The target is a HicB family protein from Peribacillus deserti: MGGEQMPFYQFYALVEPREDAFFVKFPDIKSCFAEGKTRTEAVTLAEDTLGAYLSFCEDERTEIPEPSSESDIEVIQGTSLVQVQVNTDQYKGRTP

The starting binder is a nanobody, numbered sequentially along its chain: EVQLVESGGGLVQAGGSLRLSCVASGITLSRFSMAWYRQPPGNERDWVATIIIELGFYADSVKGRFTVSRDNAKNTLYLQMNSLEPEDTATYYCWDYENDIWGQGTLVTVSS

Co-folded model of the target and the binder:
């Protein structure tokens, strides 16, 4: 698992409701977050930011952390946990 | 000591363009998750754009009109704003997510 980079990854994200938005962060990936007006939008953007970050890690051969299991992640009241899957091949190259 | 300072705001007519800068001092800007937010007068702070490495992500309201970029040698984050609309009037803030540091903001006023 941890010794070889692959194009498919799964990481848990925490979804935190805000007054008129949803904020999403990854306990295992400190560099990634997303925000959106709806839960679905925020999670979709989280998938995109995670994919972009992991694609960069693959290109630079930077070590990608092993995803935590659900039981290892502390979920505070009012937040929720969602598993995010990405295929990093979809993020190769630049976008505006 | 550690600061993010936005600049480049001002008064501009609708349809115009502005480029905002966010310069870090006392810290190197994160290569990842840097963002622009804006707070319209009397409203909540809204997400505008995020950059990871060189890849930009945008709120629907600005997509196609705004471009986020960075110059690591100058320790600076940019927001190029084109086709400005009166609804873009706000104080614009840069955010270094990893370090949880906000700038003080730069005011953009778009007149009709």
């Amino acid at each position: 698992m941890g010794g070889e980079q692959m194009p498919f990854y799964q990481f848990y994200a925490l979804v935190e409701p805000r007054e008129d938005a949803f904020f999403v962060k990854f306990p295992d990936i400190k560099s990634c977050f997303a925000e959106g007006k709806t839960r679905t939008e925020a999670v979709t953007l989280a998938e995109d930011t995670l994919g972009a970050y992991l694609s960069f890690c693959e290109d630079e051969r930077t070590e990608i952390p092993e995803p935590s299991s659900e039981s290892d992640i502390e979920v505070i009241q009012g937040t929720s946990l969602v598993q995010v899957q990405v295929n990093t091949d979809q993020y190769k190259g630049r976008t505006p | 000591e550690v600061q993010l300072v936005e600049s480049g705001g001002g008064l501009v007519q609708a349809g115009g363009s502005l480029r905002l800068s966010c310069v870090a001092s006392g810290i190197t800007l994160s290569r990842f998750s840097m963002a622009w937010y804006r707070q319209p007068p009397g409203n909540e702070r809204d997400w505008v754009a995020t950059i990871i490495i060189e890849l930009g992500f945008y709120a629907d309201s600005v997509k196609g009109r705004f471009t986020v970029s960075r110059d690591n040698a100058k320790n600076t984050l940019y927001l190029q704003m084109n086709s400005l609309e009166p609804e873009d009037t706000a104080t614009y803030y840069c955010w270094d997510y990893e370090n949880d540091i906000w700038g003080q903001g730069t005011l953009v006023t778009v007149s009709s």

The site spans a strand surface around target Phe23 and Phe33, a helical face including Asp48, Thr49, Tyr53 and Phe56, and loops at Ser31 and Arg94. Initially, binder Ser33, Ala35, Thr50, Trp95 and Tyr97 gather around target Phe33, while CDR2 lies against the helical face. All binding outcomes here derive from predicted structures, and nothing is measured. Each candidate is built from, and compared with, the best design so far, called the parent.

## Candidate 1

The binder bearing threonine in place of Phe32, tyrosine in place of Ser33 and aspartate in place of Tyr58 is predicted to stick far worse than the parent. No reliable pose emerges. In the parent, Ser33 hydrogen-bonds to the backbone of target Ser31, where a bulky ring may not fit.

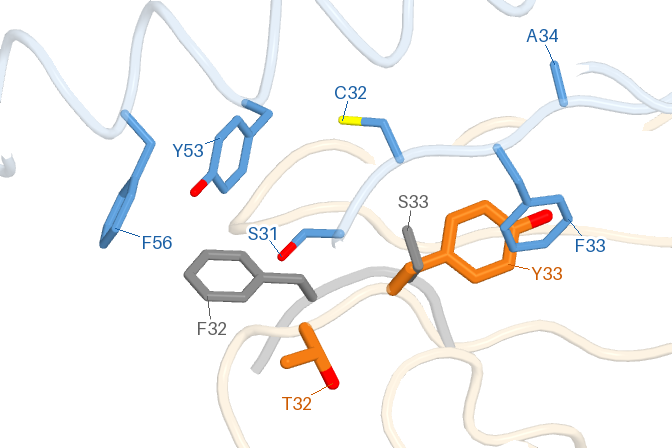
Tyr33 and Thr32 overlaid on the parent's pose near target Ser31 and Phe33, with old side chains gray, new ones orange and target residues blue. Each close-up shows one of several predicted models, with close polar atoms joined by dashes; only those that persist from model to model count as bonds in the text.

## Candidate 2

With aspartate in place of Glu54 and serine in place of Tyr97, the binder is a much weaker predicted hit. Tyr97 lies against target Phe23, Cys32 and Phe33, whereas serine reaches only Phe33, probably leaving hydrophobic surface uncovered. Binder Phe32 also disengages, although Asp54 meets target Pro96.

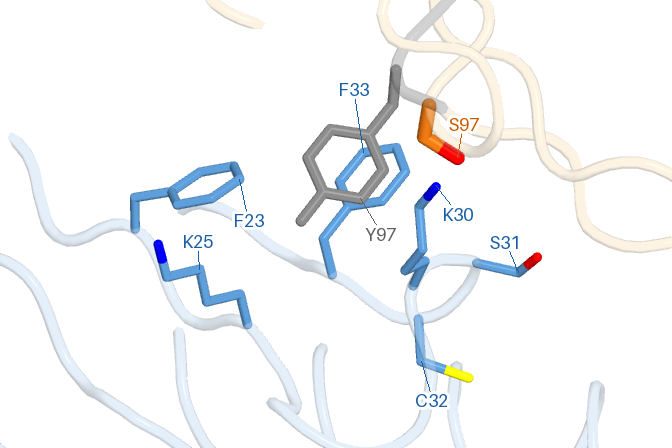
Serine in place of Tyr97, near target Phe23 and Phe33.

## Candidate 3

Carrying serine in place of Thr50 and tryptophan in place of Phe57, the binder is predicted to be stronger and becomes the parent. Tryptophan keeps phenylalanine's contacts with target Asp48 and Thr49, extends to Ala52, and donates a hydrogen bond to Asp48, which phenylalanine cannot. This plausibly explains the gain, since position 50 touches target Phe33 either way.

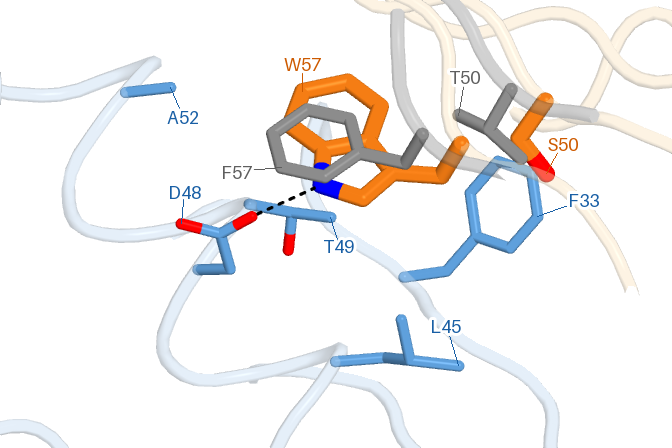
Trp57 and Ser50 beside target Phe33, Asp48 and Ala52.

## Candidate 4

Here threonine in place of Ser50 and glutamine in place of Glu98 are examined. Predicted binding is diminished. Glutamine still hydrogen-bonds to target Ser31 but offers no negative charge to neighbouring Lys30, and binder Ser33 loses its backbone hydrogen bond. Either could contribute.

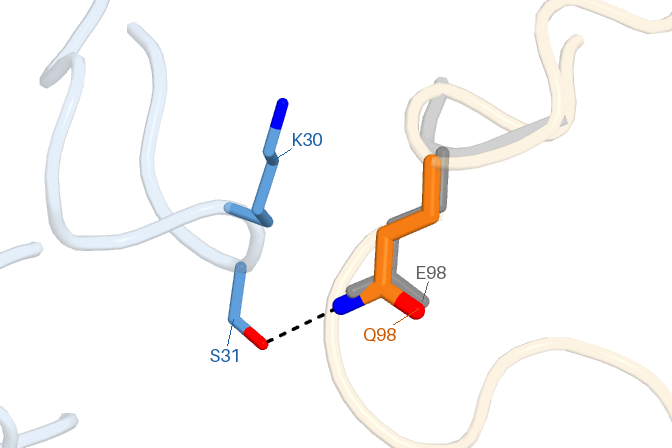
Glutamine in place of Glu98, near target Lys30 and Ser31.

## Candidate 5

The computed effect of tyrosine in place of Phe32 and leucine in place of Ser33 is strongly unfavorable, and the binder finds no dependable pose. Leucine adds bulk and removes a hydroxyl beside target Ser31 and Phe33, again suggesting limited room.

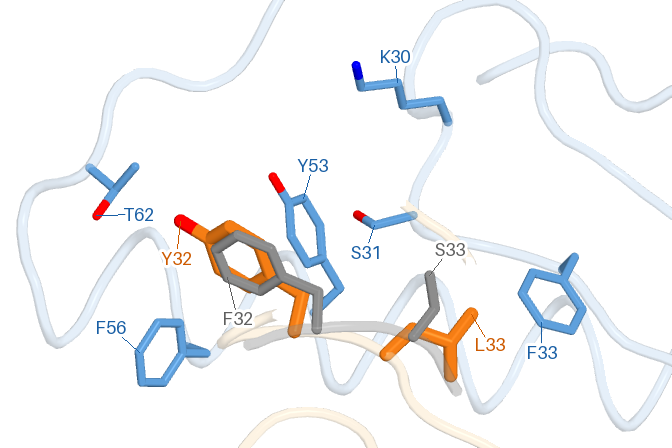
Tyr32 and Leu33 with target Ser31, Phe33 and Tyr53.

## Candidate 6

The binder bearing valine in place of Ile52 and leucine in place of Tyr97 is expected to stick far worse than the parent. Valine loses target Thr49, and leucine touches target Ser31 and Phe33 but misses Phe23. Hydrophobicity alone may not replace the reach of the aromatic ring.

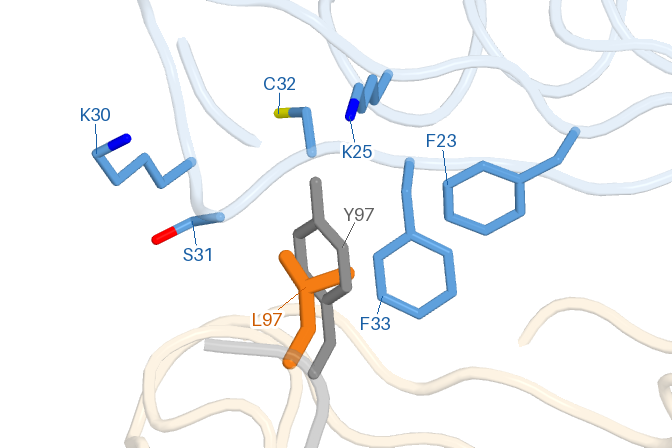
Leucine in place of Tyr97, near target Phe23 and Phe33.

## Candidate 7

Phenylalanine in place of Ile52, with tyrosine in place of Trp57, gives a weaker predicted hit. Phe52 adds contacts with target Cys32 and Ala52. Tyr57 still hydrogen-bonds to target Asp48 but trades Thr49 and Ala52 for Leu45, which binder Trp47 releases. A broader footprint at position 52 does not ensure improvement.

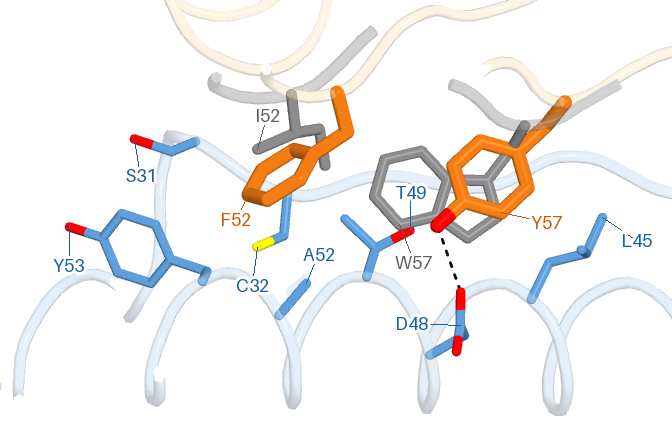
Phe52 and Tyr57 along target Leu45, Asp48 and Thr49.

## Candidate 8

Carrying tyrosine in place of Ser50 and aspartate in place of Glu98, the binder is probably much weaker. Tyr50 gains a hydrogen bond to target Thr49, while the shorter Asp98 keeps its bond to target Ser31 but leaves Lys30. Crowding beside target Phe33 is possible, though the contacts do not explain so large a drop.

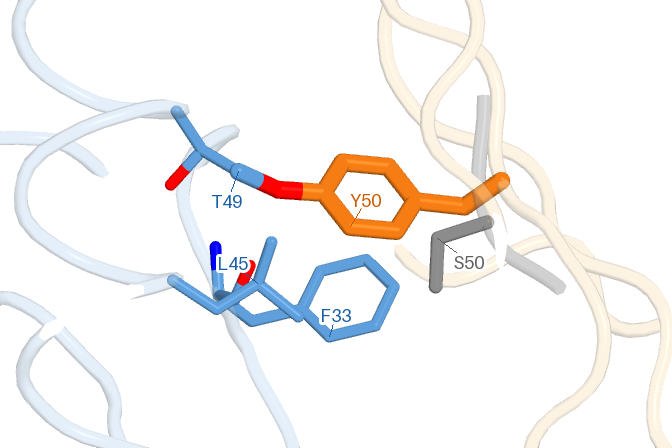
Tyrosine in place of Ser50, near target Phe33 and Thr49.

## Candidate 9

Here tyrosine in place of Trp57 accompanies serine in place of Glu98, and modelled binding is diminished. Tyr57 loses target Thr49, Ala52 and the hydrogen bond to Asp48. Ser98 bonds to the backbone of target Lys30 instead of to Ser31. Tyrosine again seems to cover the helix less well than tryptophan.

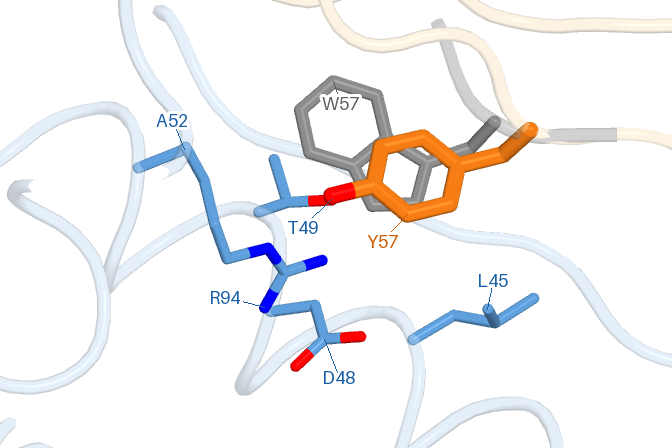
Tyrosine in place of Trp57, near target Leu45 and Asp48.

## Candidate 10

Leucine in place of Ile53, aspartate in place of Glu54 and phenylalanine in place of Leu55 have a favorable predicted effect, and all pass into the new parent. Where Leu55 only grazes the target, phenylalanine rests on Arg94, Thr95 and Pro96. Leu53 adds target Tyr53 to its Phe56 contact, and Asp54 stays on Pro96. Greater nonpolar coverage is a likely shared cause.

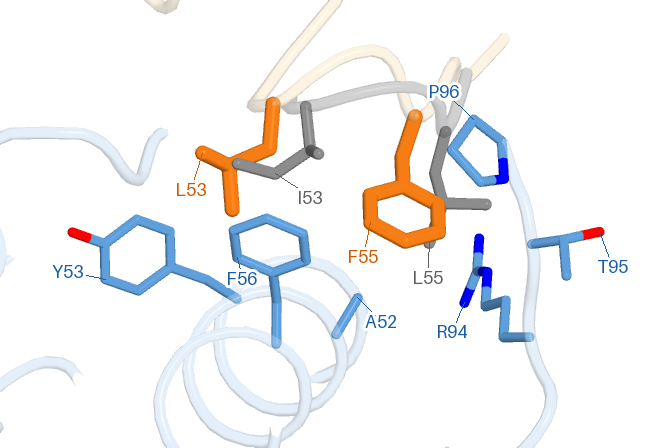
Phe55 and Leu53 beside target Tyr53, Phe56, Arg94 and Pro96.

## Candidate 11

The binder bearing phenylalanine in place of Ala35, valine in place of Ser50 and threonine in place of Ile52 is predicted to stick far worse, with no trustworthy pose. All three original residues touch target Phe33, so the substitutions may disrupt a closely fitted pocket.

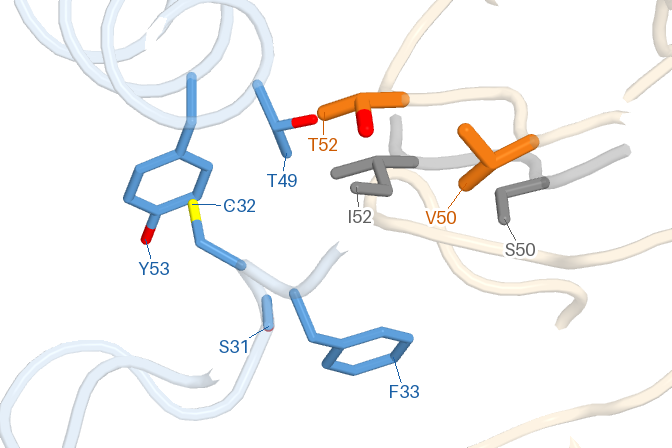
Thr52 and Val50 with target Phe33 and Thr49.

## Candidate 12

With leucine in place of Ile52, tyrosine in place of Trp57 and lysine in place of Tyr97, the binder is a much weaker computed hit. Leu52 loses target Phe33 and Tyr57 loses target Ala52. Lys97 retains target Phe23 and Phe33 and bonds to the Lys30 backbone, but its charge may suit that aromatic patch poorly.

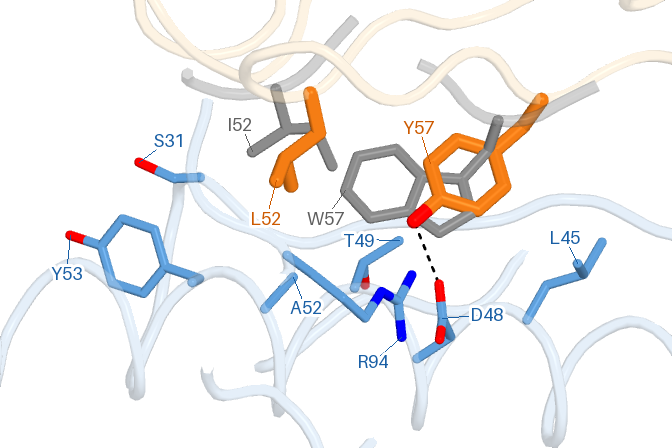
Tyr57 and Leu52 near target Asp48, Thr49 and Ala52.

## Candidate 13

Carrying asparagine in place of Phe32 and threonine in place of Ser50, the binder is expected to be stronger and becomes the parent. Neither residue at position 32 holds a steady contact, and the restored Thr50 touches target Phe33 as serine does. The contacts leave this gain unexplained.

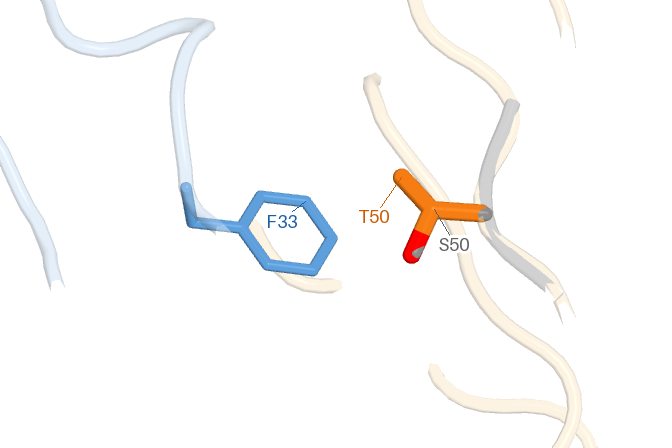
Threonine in place of Ser50, beside target Phe33.

## Candidate 14

Here valine in place of Ile52 and asparagine in place of Leu53 are examined. Predicted binding falls. Valine keeps target Thr49 and adds Tyr53, while asparagine leaves Tyr53 and retains Phe56. A polar amide is probably a poorer partner than leucine for these rings.

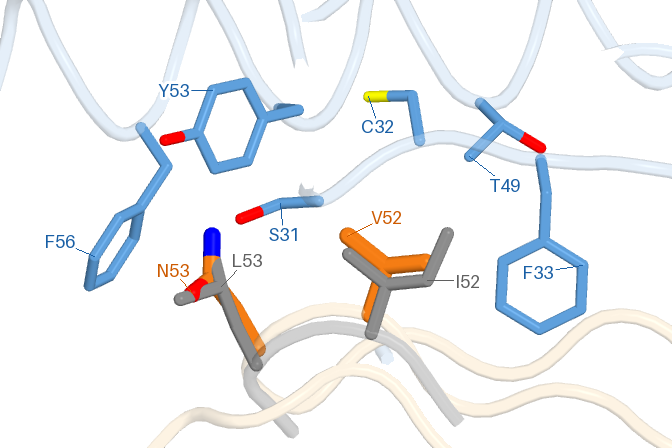
Val52 and Asn53 near target Thr49, Tyr53 and Phe56.

## Candidate 15

The modelled effect of phenylalanine in place of Thr50 and aspartate in place of Tyr97 is strongly unfavorable. Phe50 reaches target Ala34, Asp97 loses target Phe23, and the pose shifts. Binder Ala35 leaves target Phe33, and binder Glu98 loses its hydrogen bond. Both added bulk and misplaced charge could be responsible.

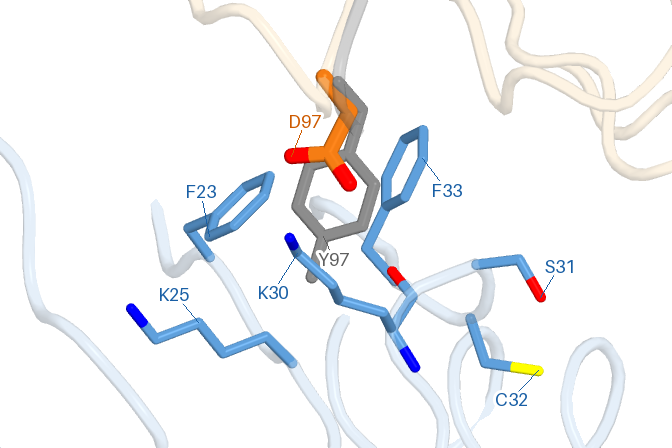
Aspartate in place of Tyr97, near target Phe23 and Phe33.

## Candidate 16

The binder bearing aspartate in place of Arg31, isoleucine in place of Leu53 and isoleucine in place of Asp54 is predicted to stick about as well as the parent, which is retained. Arg31 has only a marginal contact to lose. Ile53 preserves contact with target Tyr53 and Phe56, and Ile54 with Pro96, suggesting some latitude here.

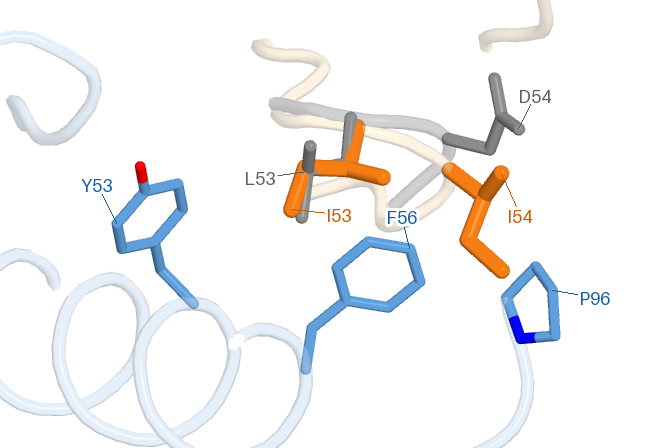
Ile53 and Ile54 beside target Tyr53, Phe56 and Pro96.

## Candidate 17

Isoleucine in place of Ser33, with threonine in place of Asp54, gives a much weaker predicted hit and no reliable pose. Because position 54 accommodates quite different residues, suspicion falls on Ile33, whose branched side chain cannot hydrogen-bond to the backbone of target Ser31.

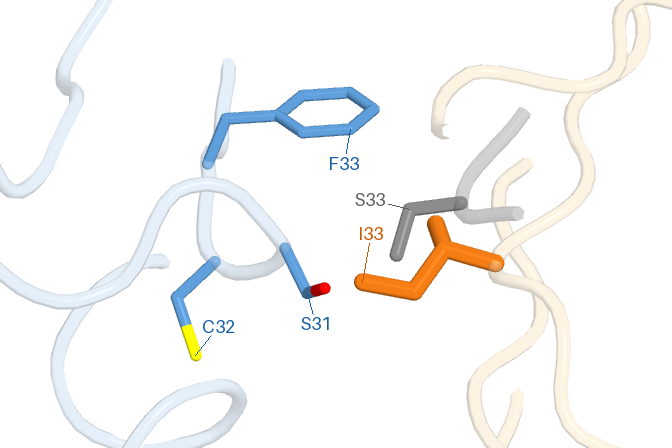
Isoleucine in place of Ser33, with target Ser31 and Phe33.

## Candidate 18

Carrying tyrosine in place of Phe55 and aspartate in place of Glu98, the binder is probably no different in strength, and the parent stays. Tyr55 loses target Phe56 but still covers Arg94, Thr95 and Pro96. Asp98 gives up the hydrogen bond to target Ser31, which therefore appears dispensable in this setting.

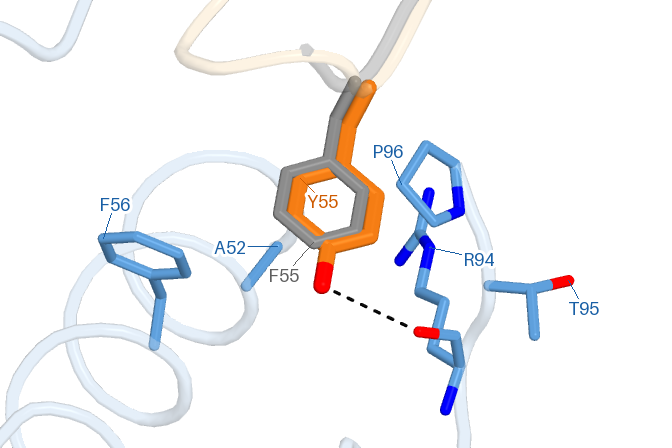
Tyrosine in place of Phe55, near target Arg94, Thr95 and Pro96.

## Candidate 19

Here threonine in place of Ser33 and histidine in place of Trp57 are examined. Computed binding is greatly diminished. Threonine preserves serine's contacts, but the smaller histidine ring retains only target Thr49, losing Ala52 and the bond to Asp48. That loss is the visible explanation, although threonine's extra methyl may also matter.

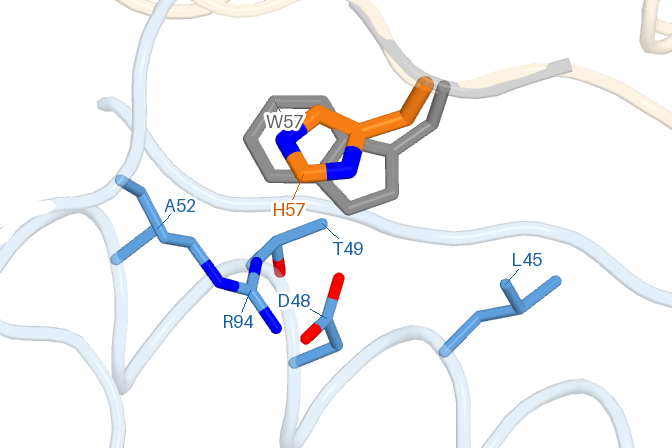
Histidine in place of Trp57, near target Asp48, Thr49 and Ala52.

## The final design

Candidate 13 is the best overall, with a confidently modelled interface and far stronger predicted binding than the start. It differs from the starting binder by Asn32, Leu53, Asp54, Phe55 and Trp57: EVQLVESGGGLVQAGGSLRLSCVASGITLSRNSMAWYRQPPGNERDWVATIILDFGWYADSVKGRFTVSRDNAKNTLYLQMNSLEPEDTATYYCWDYENDIWGQGTLVTVSS

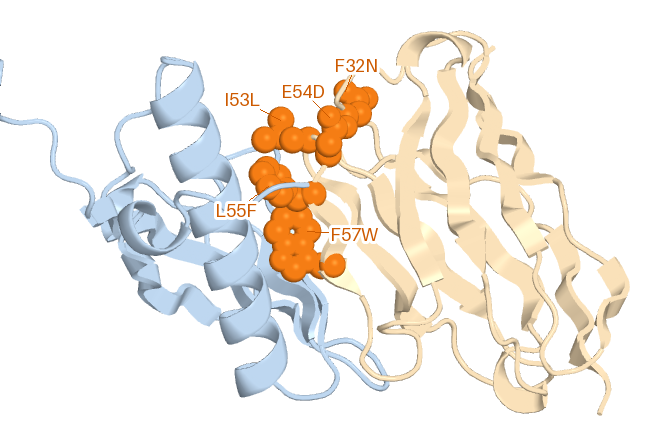
The final complex, with the target pale blue, the binder pale orange and side chains differing from the start as orange spheres.

The predictions favor a binder that surrounds target Phe33 with small residues, namely Ser33, Ala35 and serine or threonine at position 50, while binder Trp95 and Tyr97 cover both Phe33 and Phe23. Along the target's helix, they favor tryptophan at position 57 for packing and hydrogen bonding to Asp48, isoleucine at 52 against Thr49, and leucine or isoleucine at 53 against Tyr53 and Phe56. Phenylalanine or tyrosine at 55 suits the target's Arg94 loop. Binder Tyr37 and Trp47, never varied, meet target Glu35, while binder positions 31 and 54 appear permissive.

The substitutions to avoid are enlargement of binder Ser33, aromatic rings at position 50, and replacement of Ile52, Trp57 or Tyr97. Since every candidate combines substitutions, these preferences are inferred from recurring patterns, and none is established in isolation.